User: What surface does this nanobody cover on its target, phycocyanobilin:ferredoxin oxidoreductase (PcyA) from Prochlorococcus marinus?

Target: MLSESLTKTKLTDPLILDLLQNIRKHRSMLEDLKSIKIDPNLTNIISNEIGRELYIENEFHKAKGFRKLHIEVAEFSKNLRILHCVFFPDPKFDIPIFGMDLVKINDIVSAAIVDLSPASQNQALKYEKLLSGVDKSSFTSLREIPKWGRIFSNNVFFASLRNKSEKNDFCSVVDQYLSILIKLSKKAKPEFNEEIIQERIDFQKNYCAQQMKNEKTSMVLLKYFDEKWVNNYIKTVLFDF

Starting nanobody: EVQLVESGGGLVQPGGSLRLSCAASGFTFENYYMGWFRQAPGQEREFVAYISASGSYTNYSDSAKGRFTISRDNAKNTVYLQMNSLKPEDTGVYFCARDFFFKGGKFDYWGQGTQVTVSS

In silico complex, binder last:
């Protein structure tokens, strides 16, 4: 945790705090959990320039079965808030990629997405029944998956959230996807066949490549930093593989 | 500079035992998972045994289960492979390897290997 005094950035809103608590709770259930330290200039980014206020905090961990457990909380001027979370499996373990993004402007959640995305051939078939059992019927503003979203599972959740009830229900969906991930990770055994590992690496590389094309944080960061810096942040912090 | 140095190989009769050691330096050893691999003449390198940073989790190839034991001593920066009931099929060069999750989920550093020969 970067605990150096931050003189300005306000705490995130109640929905983001609830999601963070939920994610951190599930993360704490992983075996051999350890923090990863990276360049402090990339993990805690702050600007107090009036009208261009910016706060980004990144948490990085690893654990048995996971090469990178990443949480990014970002607050920007004009009440834009982003929570991004991706748990990348160690390719030696047949575990899906957990991905969750929340984009909130004022009181409106314009995008809420959560998935267990396939990271190996035929992986989705192993957990399809578990994911299809998650009740999503209470949501009124489901969104269509973009064409680049072929990296997602058939059970990807994508919606706008309009009211407190839907926000609470989204927290429940995230909790259930994380619970499934933990269950899958406990069953997984390591693979050491280099061809199989390489196939899984290629799945994760494709996931990262497609995400980089459409990552929302980069569009906001270009208002503050040049393109070279933003591209480095995306590749190093968000989708490093 | 990361270094992994294997020792303890040699010539042994079928049914015999050997204990391999891998001395590690140049990195914080207790933070890394470690593995043993072997390579027979004319064959691809194959997995033998895998151990977590604390030593609490281990995994073995089918051919090693029940005969080989991987262990580690974090105070001495060393990982071991106790090999019992050795067979001619166990002949090969044994390599110690460091697991570095961040860079592709593969082992990123390998030792030079130590020769194990099982023959009558």
């Amino acid at each position: 945790m970067l605990s150096e005094s931050l003189t300005k950035t306000k705490l995130t809103d109640p929905l983001i705090l609830d999601l963070l608590q939920n994610i951190r709770k599930h993360r704490s259930m992983l075996e051999d959990l350890k923090s990863i330290k990276i360049d402090p200039n990339l993990t805690n980014i702050i600007s107090n320039e009036i009208g261009r206020e910016l706060y980004i905090e990144n948490e990085f961990h690893k654990a048995k079965g996971f090469r990178k457990l990443h949480i990014e909380v970002a607050e920007f001027s004009k009440n834009l808030r982003i929570l991004h979370c991706v748990f990348f499996p160690d390719p030696k373990f047949d575990i899906p990629i957990f991905g969750m993004d929340l984009v909130k402007i004022n009181d409106i959640v314009s995008a809420a997405i959560v998935d267990l995305s396939p990271a190996s051939q035929n992986q989705a078939l192993k957990y399809e029944k578990l994911l299809s059992g998650v009740d999503k019927s209470s949501f009124t503003s489901l969104r269509e998956i973009p064409k680049w979203g072929r990296i997602f599972s058939n059970n990807v959740f994508f919606a706008s959230l309009r009211n407190k009830s839907e926000k609470n229900d989204f927290c429940s969906v995230v909790d259930q996807y994380l619970s499934i991930l933990i269950k899958l990770s406990k069953k997984a055994k390591p693979e050491f066949n280099e061809e199989i590992i390489q196939e899984r690496i290629d799945f994760q590389k494709n996931y990262c490549a497609q995400q980089m094309k459409n990552e929302k944080t980069s569009m906001v960061l270009l208002k503050y930093f040049d393109e070279k810096w933003v591209n480095n942040y995306i590749k190093t912090v968000l989708f490093d593989f | 500079e990361v270094q992994l140095v294997e020792s303890g190989g040699g010539l042994v009769q079928p049914g015999g035992s050997l204990r391999l050691s891998c001395a590690a330096s140049g990195f914080t050893f207790e933070n890394y998972y470690m593995g043993w691999f072997r390579q027979a003449p004319g064959q691809e390198r194959e997995f033998v045994a895998y151990i977590s940073a604390s030593g609490s989790y281990t995994n073995y190839s089918d051919s090693a289960k029940g005969r080989f034991t991987i262990s580690r001593d974090n105070a001495k920066n060393t990982v071991y492979l106790q090999m019992n009931s050795l067979k001619p099929e166990d002949t090969g060069v044994y390599f110690c390897a460091r697991d570095f999750f961040f860079k592709g989920g593969k082992f990123d550093y390998w030792g030079q290997g130590t020769q194990v020969t099982v023959s009558s």

Expert: It covers several loops, neighbouring strand residues and part of a helix. With each chain numbered sequentially, the target offers charged D32, K62, K64, R67, D90 and K92 alongside nonpolar P190, F192 and I201. The structures and binding outcomes here are all computational predictions, not measurements.

User: With the start as incumbent, what do the binder mutations F101Y and F107W do?

Expert: In CDR3, F101 rests against target K62, R67 and D90, and F107 against target F192. The pair is expected to reduce affinity. No reliable pose emerges; the added bulk may fit poorly, but neither mutation can be singled out.

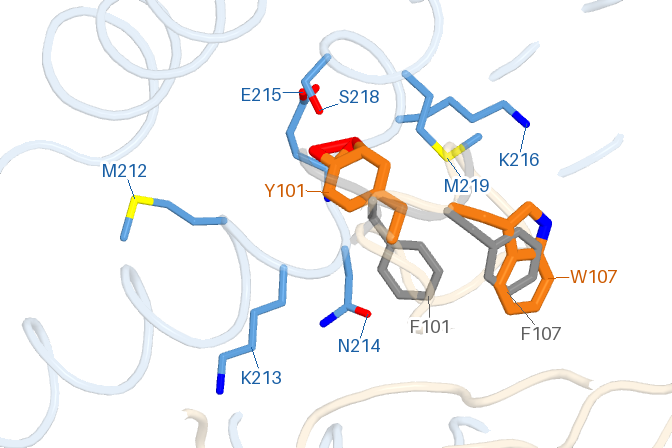
F101Y and F107W near target M212 and K216, the old binder overlaid on the new pose, with old side chains gray, new ones orange and target residues blue. Only one of the repeated predictions is pictured each time, with dashes for its possible hydrogen bonds; a bond that most other predictions lack is treated as absent in the text.

User: What about N31E, Y57R and G104M?

Expert: Y57 in CDR2 lies against target K64 and P190, while N31 in CDR1 and G104 in CDR3 only graze the surface. Reduced affinity is expected. The placement is uncertain, though arginine could be repelled by target K64.

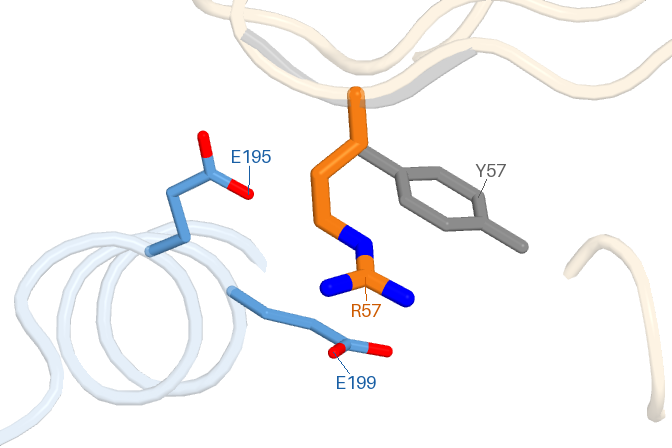
Y57R with target E195 and E199, the old binder overlaid on the new pose.

User: And A53S, F101W and K106R?

Expert: A53 in CDR2 skims target D32, and F101 meets target K62, R67 and D90. K106 in CDR3 touches target I197 and I201 and hydrogen-bonds to Q198. This mutant is expected to enhance affinity and becomes the incumbent.

S53 hydrogen-bonds to target D32 and K34. W101 contacts target K62 and R67, plus I36, which binder F102 releases. R106 keeps target Q198 and I201 and adds a salt bridge to E194. The hydroxyl, broader ring and charge pairing could each contribute.

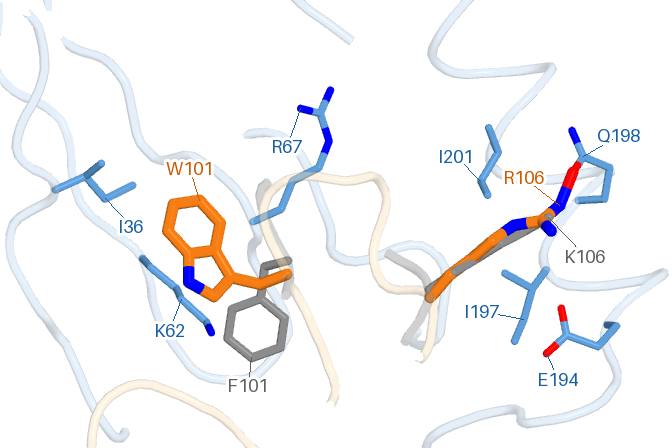
F101W and K106R with target I36, K62, R67, E194 and Q198.

User: How does F102M fare?

Expert: F102 in CDR3 only brushes target R67 and D240. Expected affinity is about the same, so the incumbent stays. Methionine reaches target I36 and binder N31 gains a backbone hydrogen bond to target K62, but binder R106 leaves target I201, perhaps offsetting the gains.

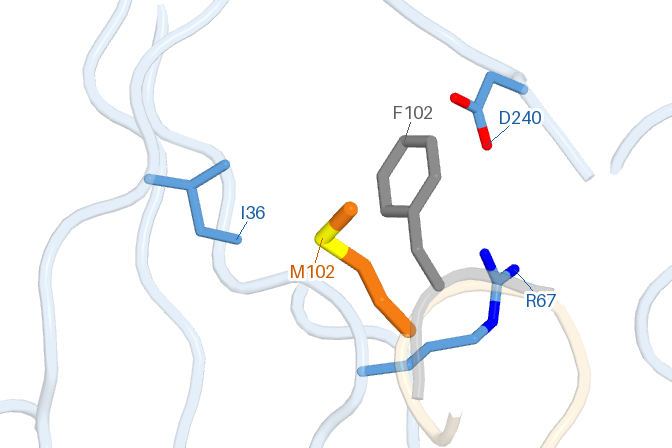
F102M with target I36, R67 and D240.

User: What about S53A, W101F and K103M?

Expert: S53 bonds to target D32 and K34, W101 covers target I36, K62 and R67, and K103 in CDR3 has no consistent partner. The combination is expected to reduce affinity sharply. It gives no dependable pose, and the two reversions cannot be separated from the loss of lysine.

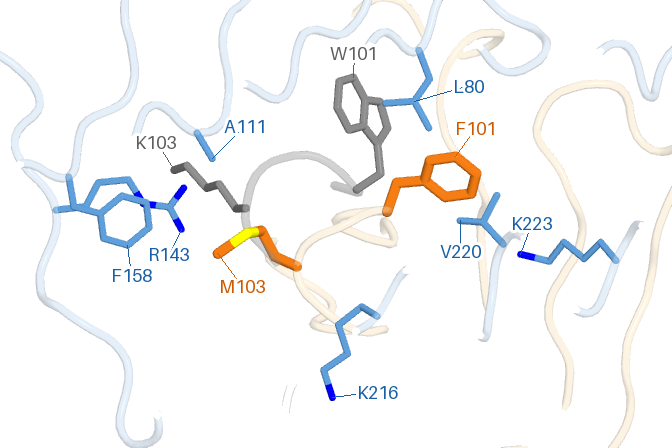
W101F and K103M with target L80, F158 and V220, the old binder overlaid on the new pose.

User: And S53E alone?

Expert: This replaces the hydroxyl that bonds to target D32 and K34. Affinity is expected to fall. The geometry is unresolved, but a longer, negative side chain plausibly sits badly beside target D32.

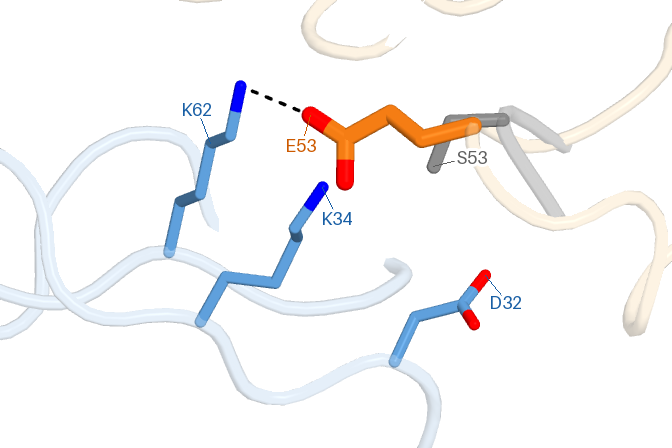
S53E with target D32, K34 and K62.

User: What does K103R do?

Expert: K103 holds no steady contact, and arginine preserves its charge. A large reduction in affinity is expected, with no trustworthy pose. The contacts do not explain it.

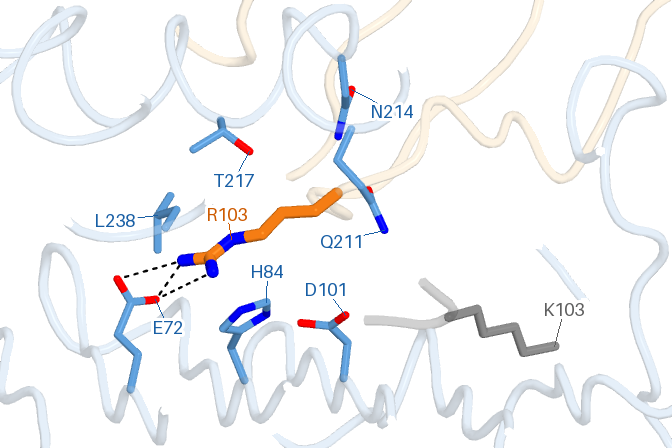
K103R with target E72, H84 and D101, the old binder overlaid on the new pose.

User: And F102W?

Expert: F102 still only skims target R67 and D240. Tryptophan is expected to enhance affinity greatly, making this the incumbent.

W102 lies against target K62 and R67. Its neighbour W101 gains contact with target D90 and hydrogen bonds to the target backbone at A63 and F66, although binder S53 loses its bond to target K34. The broad indole probably covers the long lysine and arginine side chains better than phenylalanine or methionine, and may help seat W101.

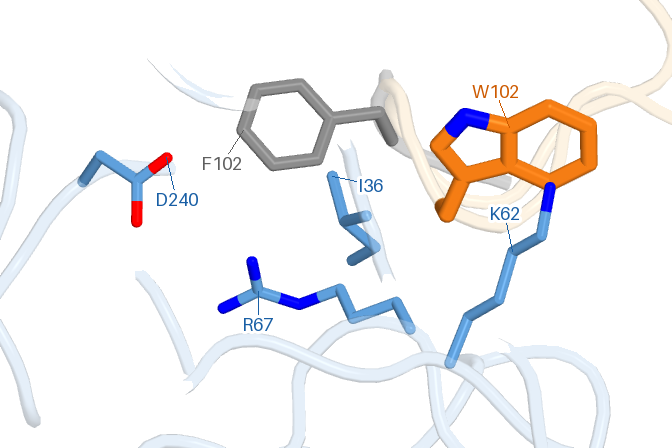
F102W with target I36, K62, R67 and D240.

User: What about G104N with R106K?

Expert: G104 grazes target I201 and F241, while R106 engages target E194, Q198 and I201. Affinity is expected to hold roughly steady, and neither mutation is kept.

N104 remains peripheral. K106 retains target Q198 and I201, and binder R45 takes over the salt bridge to target E194, possibly compensating. Binder N31 gains hydrogen bonds to target K34 and K62, while binder Y50 loses target P190 and binder G105 loses its bond to target K92.

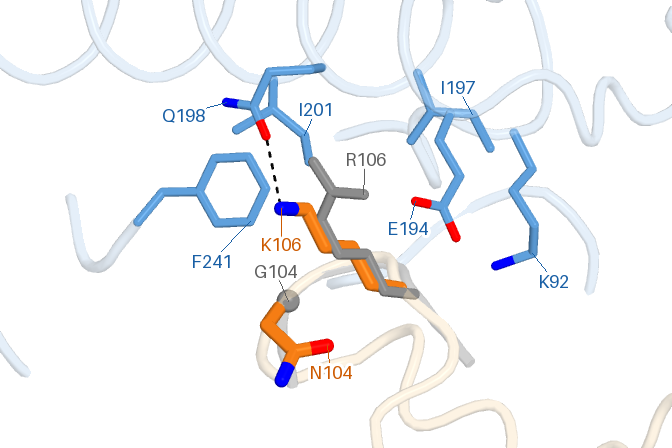
G104N and R106K with target E194, Q198, I201 and F241.

User: How about Y33E and Y57D?

Expert: Both tyrosines lean on target K64, and Y33 in CDR1 hydrogen-bonds to target D32. These mutations are expected to reduce affinity substantially. Without a reliable pose, lost ring packing and repulsion from target D32 are only possible reasons.

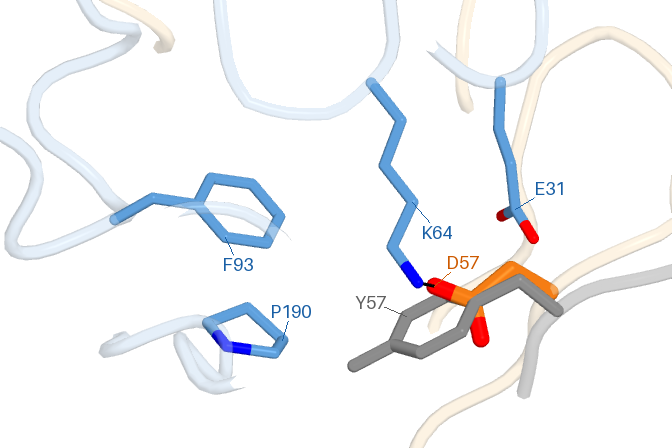
Y57D with target E31, K64, F93 and P190.

User: And Y33H with G104F?

Expert: Y33 spans target D32 and K64, while G104 sits at the edge of target I201 and F241. Expected affinity drops steeply, and the binder's placement is unclear. Histidine may lack tyrosine's reach, or phenylalanine may crowd CDR3.

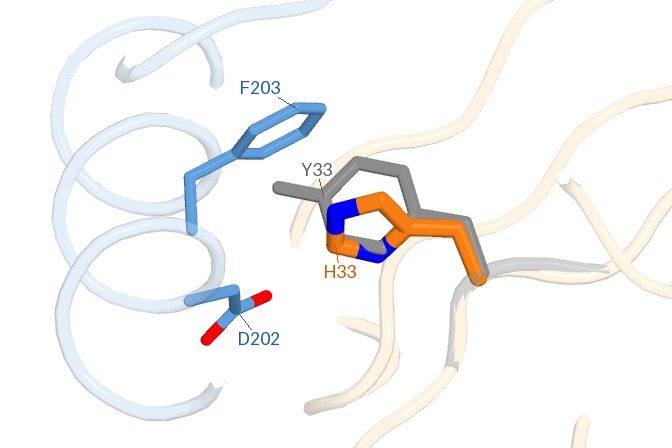
Y33H with target D202 and F203, the old binder overlaid on the new pose.

User: What do N59F and G104S do?

Expert: N59 in CDR2 touches target P190, and G104 hardly meets target I201 and F241. The pair is expected to enhance affinity, and both join the incumbent.

F59 spreads across target K189, P190 and F192, S104 stays marginal, and binder W101 adds packing against target A63. An aromatic ring on this largely nonpolar patch is the likelier explanation, though no mutant isolates it.

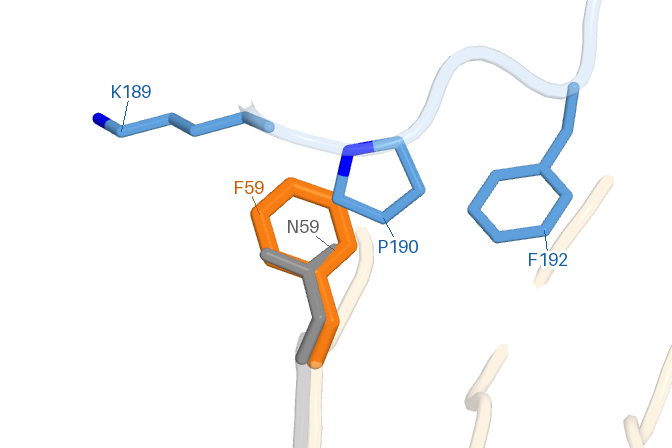
N59F with target K189, P190 and F192.

User: What about Y33Q, S56K and F59L?

Expert: Y33 contacts target D32 and K64, S56 in CDR2 brushes target E31, and F59 covers target K189, P190 and F192. Greatly reduced affinity is expected. No pose is dependable; removing two rings may cost packing, but the individual effects are unknown.

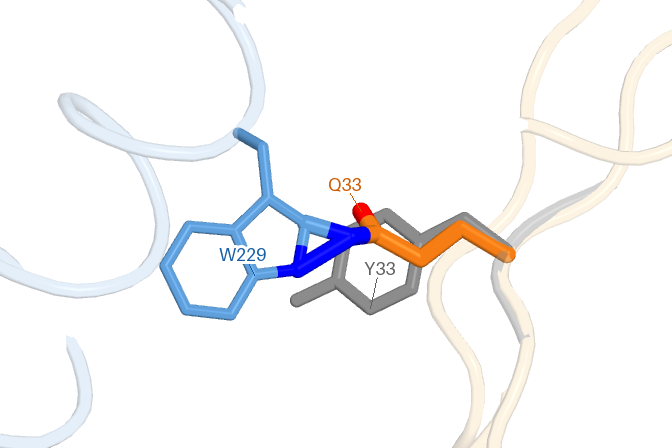
Y33Q with target W229, the old binder overlaid on the new pose.

User: And Y50V?

Expert: Y50 in CDR2 presses against target K92, P190 and F192. Valine is expected to reduce affinity severely. It scarcely reaches target F192, while binder Y33 loses packing against target D32 and K64, and binder W101 against target A63. The tyrosine therefore seems to support the wider interface.

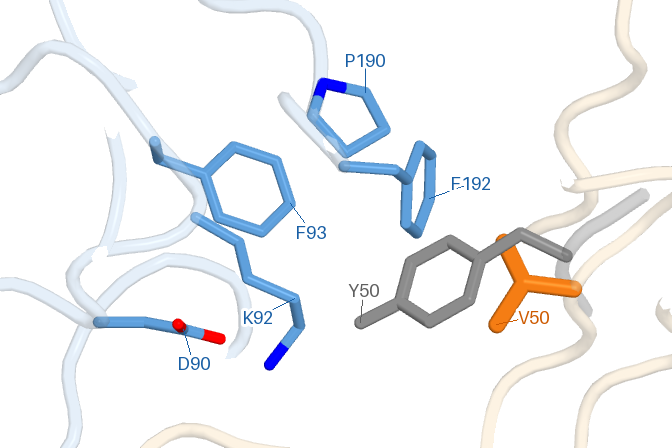
Y50V with target K92, P190 and F192.

User: Which design comes out best overall?

Expert: The incumbent carrying A53S, N59F, F101W, F102W, G104S and K106R. Its interface is confidently modelled, and its expected affinity is far above the start's.

Final nanobody: EVQLVESGGGLVQPGGSLRLSCAASGFTFENYYMGWFRQAPGQEREFVAYISSSGSYTFYSDSAKGRFTISRDNAKNTVYLQMNSLKPEDTGVYFCARDFWWKSGRFDYWGQGTQVTVSS

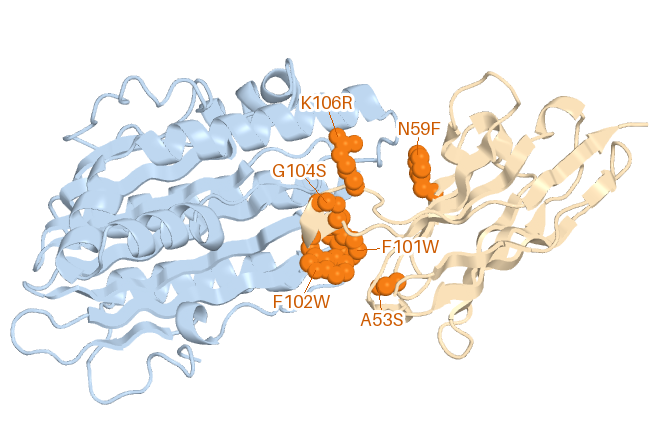
The final complex, with the target pale blue, the binder pale orange and side chains differing from the start as orange spheres.

User: What does this target want from a binder?

Expert: The predictions favor aromatic side chains on two patches. Binder W101 and W102 cover the strand region around target K62 and R67. Binder Y50, F59 and F107, with framework F37 and F47, gather around target F192. Binder Y33 and Y57 add rings against target K64.

Polar contacts complete the modelled fit: binder Y33 bonds to target D32, binder D99 and the G105 backbone hold target K92, and a positive residue at binder position 106 meets the target helix at Q198.

The predictions disfavor shrinking binder Y50, placing glutamate at 53, or replacing K103 despite its lack of steady contacts. Replacing Y33 or Y57, or putting a large hydrophobic residue at 104, also looks unfavorable, although that evidence comes only from combined mutations.